# A helical minibinder against copper resistance protein CopC

The surface that the binder covers on CopC, a copper resistance protein from Alphaproteobacteria, consists of β-strands and adjoining loops. The strands display valine and leucine alongside positively charged lysine and arginine, while the loops contribute aspartates and further nonpolar side chains.

The target sequence is: MNGLTSMNRLAFARYLTIALLTGVTTLYLAAAAMAHSPLSKSMPADGETVSSTPAELQLQFRGEAKLVKLSLSQDGTDIPLGDSHLMQIATQHVVALPALSAGSFEVRWRALSADGHVIKGNFDFTVGE

The starting binder, 63 residues long, is: QYNYSPEEFEEYSKAAKEIFEKLDNPDDDEEANRLFDEAAGGDVRRKIPMLSEFYIYRRKQQQ

All structures and binding outcomes here are predictions, with no measurements behind them.

Helix 3 of the starting binder lays L51 and Y55 across the hydrophobic patch formed by target V68, L112 and V118. Binder D27, in a loop, and D29, in helix 2, form salt bridges with target R110. Each variant is built on the best design so far, called the baseline, and compared with it.

## S52T

Think of S52T as a large upgrade to predicted binding. Serine and threonine at this helix 3 position both hydrogen-bond to target K66. Further along, binder R59 gains a hydrogen bond to the backbone of target G82 and close contact with D83. The added methyl group may seat the helix more favorably while preserving the hydroxyl. S52T enters the baseline.

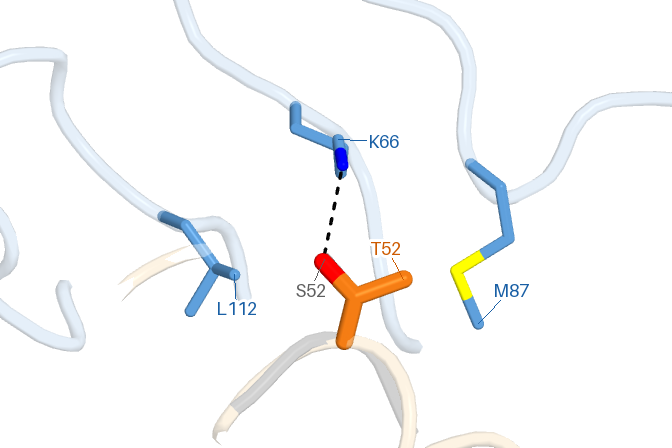
S52T beside target K66, M87 and L112, with the old side chain in gray, the new in orange and target residues in blue. In every panel, a dashed line is a polar contact in that particular model; the discussion ignores those that don't recur across predictions.

## D27E + Y55F

If the binder is given D27E + Y55F, it is expected to bind the target worse. D27 holds target R110 through a salt bridge, a backbone hydrogen bond and packing; the longer glutamate trades these for a salt bridge with target K69. F55 keeps the tyrosine's contacts and adds target L112. The lost hold on R110 is a plausible cause, although neither mutation is isolated. The baseline stands.

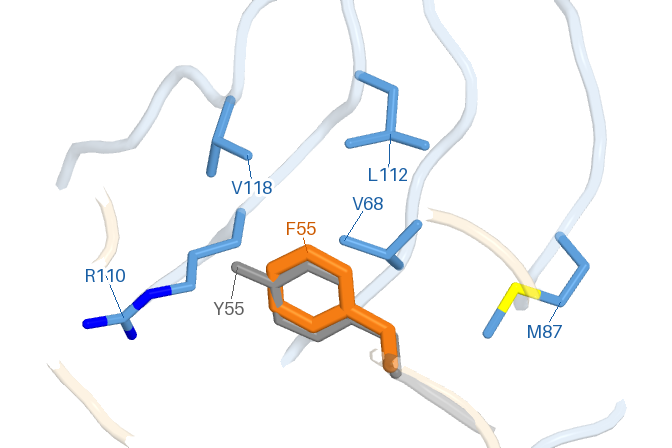
Y55F among target V68, M87, R110, L112 and V118.

## V44T

With V44T, predicted binding suffers greatly, and the mutation is discarded. Both side chains rest against target D115 from helix 3, and binder D29 even gains contact with target R110 and K120. The contacts do not explain why exchanging a methyl for a hydroxyl costs so much.

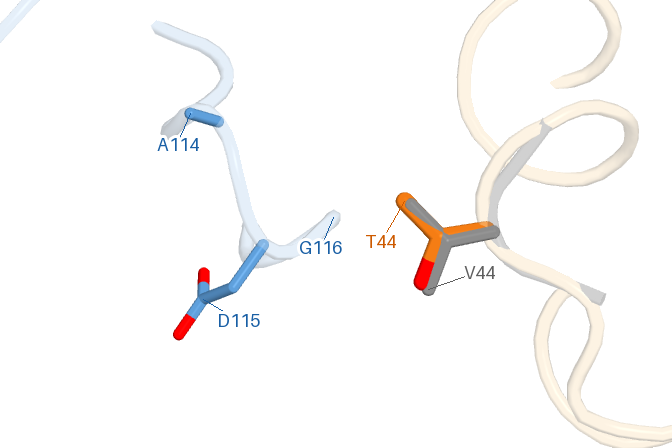
V44T beside target A114, D115 and G116.

## N33R + V44S + R58Y + R59K

N33R + V44S + R58Y + R59K amounts to a large predicted downgrade and is dropped. In the baseline, binder N33 grazes target G116 to V118, V44 meets D115, R58 lies near K69 and R110, and R59 reaches G82, D83 and L86. The variant cannot be placed reliably, so its contacts are unknown. V44S is one suspect, since it makes position 44 polar, as V44T does.

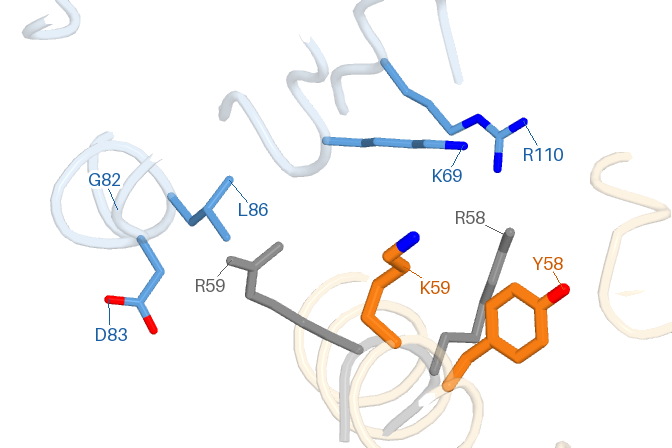
R59K and R58Y with target K69, G82, D83, L86 and R110.

## Q1D + D27E

Given Q1D + D27E, the binder is predicted to bind far worse, so the baseline holds. Binder position 1 makes no lasting contact in either form. E27 keeps the salt bridge to target R110 but loses the backbone hydrogen bond and packing, and binder Y55 also parts from R110. Negative charge alone appears insufficient at position 27.

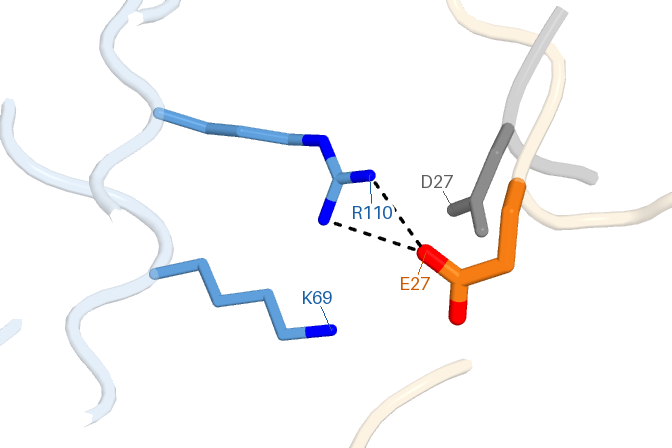
D27E beside target K69 and R110.

## D27Q + D29M + N33S + T52L

With D27Q + D29M + N33S + T52L, computed binding falls sharply, and the set is rejected. No dependable bound arrangement emerges. The mutations remove the carboxylates that pair with target R110 and K120, as well as the hydroxyl that bonds to target K66. Any of these losses could contribute.

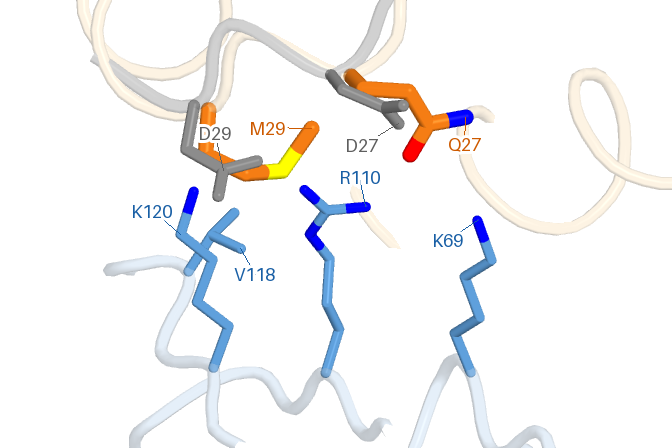
D29M and D27Q, laid onto the earlier design's pose, with target K69, R110, V118 and K120.

## R59K

Think of R59K as a downgrade to predicted binding. Arginine, late in helix 3, hydrogen-bonds to the backbone of target G82 and lies against D83 and L86; lysine retains only the D83 contact. Because the charge is unchanged, this target loop probably favors arginine's reach and broad guanidinium group. R59 stays.

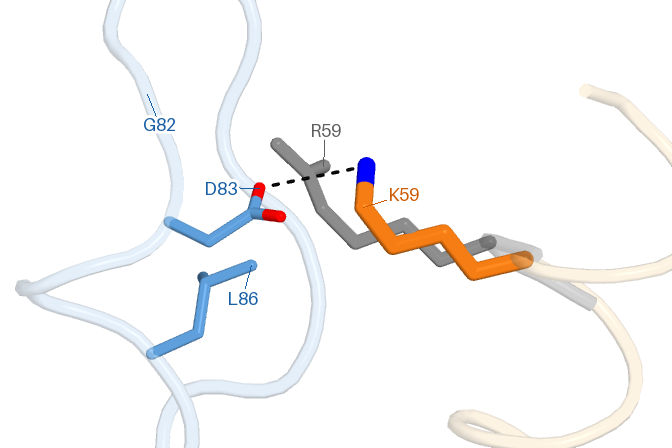
R59K beside target G82, D83 and L86.

## P26D + D27E + L51I + T52D

A binder carrying P26D + D27E + L51I + T52D is expected to bind far worse. P26 has no stable target partner, but the other mutations disturb binder residues that engage target R110, L112, V118 and K66. The variant's position on CopC is uncertain, leaving the cause unresolved. Despite adding negative charge for a largely basic surface, it is not retained.

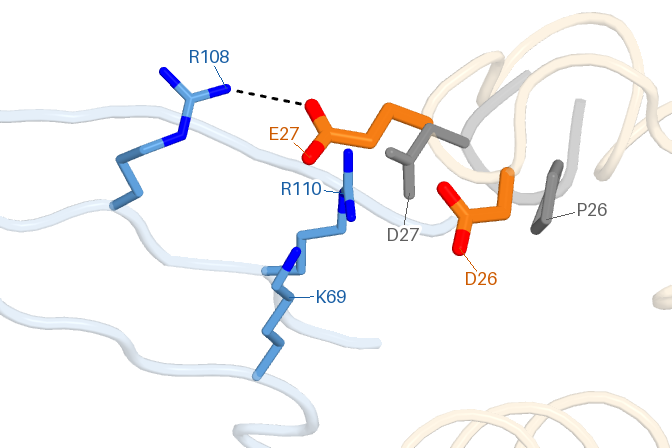
D27E and P26D with target K69, R108 and R110.

## K47R + R58Y

With K47R + R58Y, predicted binding improves, and both helix 3 mutations join the baseline. R47 keeps lysine's hydrogen bond to the backbone of target G116 and adds one to that of D115. Y58 replaces a positive charge near target K69 and R110 with a hydrogen bond to K69, plausibly easing repulsion. Binder D27 also gains a salt bridge with K69 and N33 engages target V118, while I56 leaves target M87. Neither mutation can claim the gain alone, and R58Y also appears in an earlier, much poorer combination.

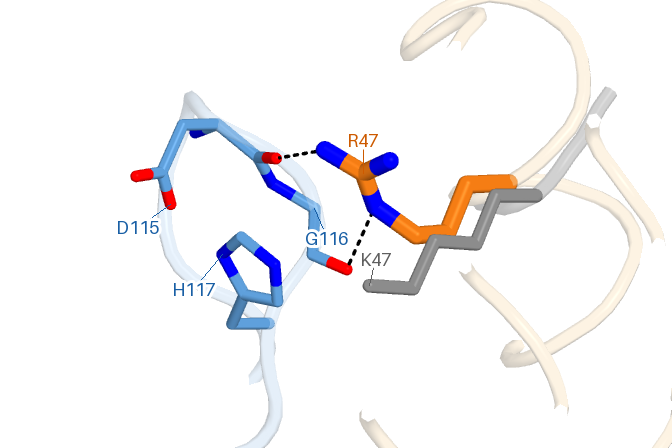
K47R beside target D115, G116 and H117.

## R47K + Y55D

R47K + Y55D represents a large downgrade to modelled binding and is discarded. No reliable complex is obtained. Since lysine at position 47 is tolerated in earlier baselines, suspicion falls on Y55D, which replaces the ring covering target V68, R110 and V118 with a short carboxylate that is costly to bury.

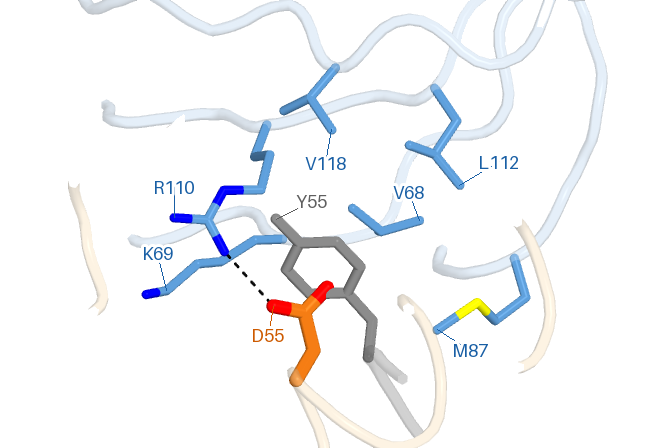
Y55D among target V68, K69, M87, R110, L112 and V118.

## N33R + R47F

If the binder receives N33R + R47F, it is predicted to bind far worse. In the baseline, N33 hydrogen-bonds to the target backbone at V118, and R47 at D115 and G116. Phenylalanine's side chain cannot make such bonds, and arginine may crowd position 33, but the variant's placement is too uncertain to confirm either idea. Neither mutation is kept.

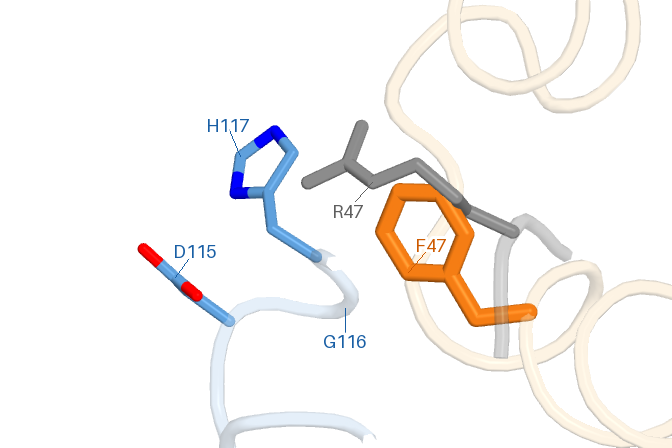
R47F, laid onto the earlier design's pose, with target D115, G116 and H117.

## Y12F + A32V + R47K + P49D

With Y12F + A32V + R47K + P49D, computed binding improves, giving a new baseline. Binder positions 12, in helix 1, and 49, in helix 3, have no steady partner before or after, and V32 only brushes target V118. K47 gives up the bond to target D115, while binder I56 regains target M87. These contacts explain little. The benefit may lie within the binder, through altered packing or removal of a helical proline.

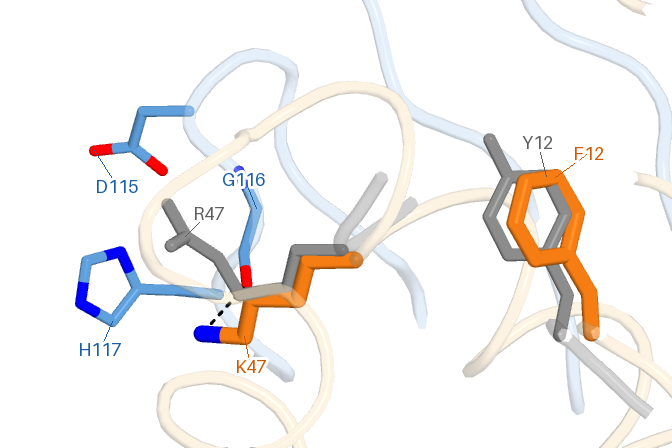
R47K and Y12F, shown with target D115, G116 and H117.

## D29A + N33D + K60R + Q62L

Think of D29A + N33D + K60R + Q62L as about neutral for predicted binding. A29 touches target K120 but forfeits the salt bridges to it and R110, and binder D27 and Y55 lose some packing. In possible compensation, binder E30 pairs with K120 and D33 adds a hydrogen bond to target H117. R60 and L62 make no persistent contact. The baseline is unchanged.

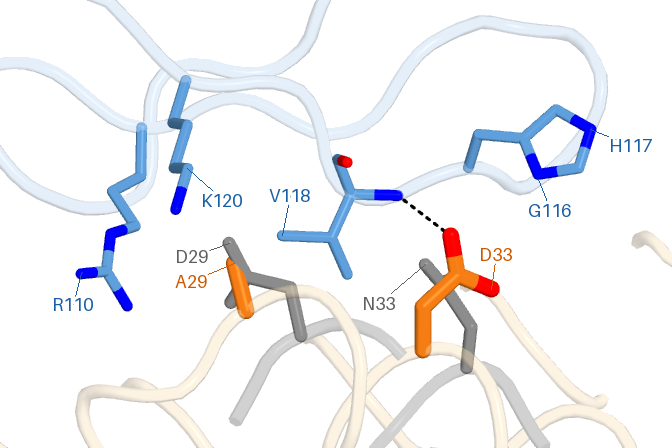
N33D and D29A with target R110, G116, H117, V118 and K120.

## Y55L

Given Y55L, the binder is expected to bind far worse. Tyrosine spans target V68, K69, R110, L112 and V118, whereas leucine reaches only V68. Binder D27 also loses its backbone hydrogen bond to R110, although P26 gains one. Hydrophobicity alone seems inadequate without the ring's breadth, and Y55 is retained.

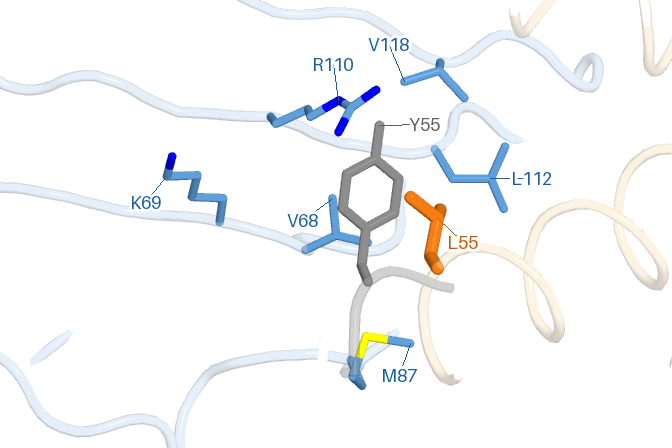
Y55L among target V68, K69, M87, R110, L112 and V118.

## D27N

With D27N, predicted binding is essentially unaffected, and the baseline keeps D27. Asparagine loses the salt bridges to target K69 and R110 but preserves the backbone hydrogen bond and packing with R110. Together with the glutamate variants, this suggests that fit matters more here than charge.

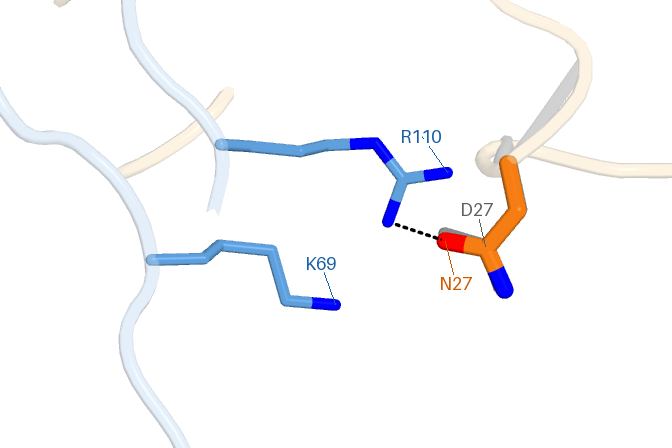
D27N beside target K69 and R110.

## D27I + I56R

D27I + I56R counts as a downgrade to predicted binding and is not adopted. I27 keeps the same R110 contacts as asparagine, and R56, like isoleucine, lies against target M87. The lost salt bridges seem an insufficient explanation given D27N. A branched, nonpolar residue in the binder's loop or a new charge beside methionine could be responsible.

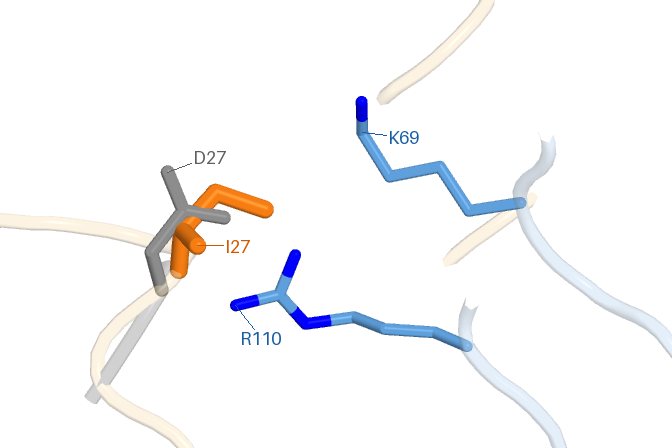
D27I beside target K69 and R110.

## Y12F + A32V + P49D + S52T + R58Y

The best design overall is: QYNYSPEEFEEFSKAAKEIFEKLDNPDDDEEVNRLFDEAAGGDVRRKIDMLTEFYIYYRKQQQ

It carries these five mutations, position 47 having returned to lysine. Its interface is confidently modelled, and its predicted binding is far better than that of the starting design.

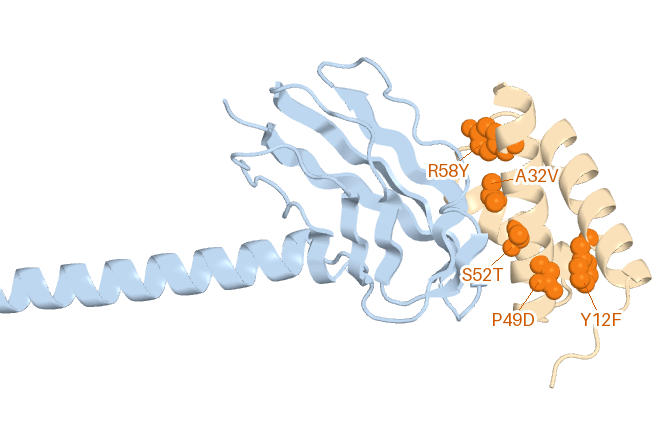
The final complex, with CopC in pale blue, the binder in pale orange and side chains that differ from the start as orange spheres.

The predictions favor a broad aromatic ring at binder position 55, working with L51 over the target's hydrophobic patch. Along the same helix, they favor valine over threonine at 44, threonine over serine at 52 facing target K66, and arginine over lysine at 59 facing target G82 and D83. Evidence from combined mutations is weaker, but supports lysine or arginine at 47 and asparagine or aspartate at 33 to bond with the target backbone, isoleucine at 56, and tyrosine at 58 near target K69. Position 27 suits a short aspartate or asparagine fitted against target R110. The predictions argue against losing the ring at 55 or making 44 polar and, more tentatively, against a longer side chain at 27 or arginine at 33.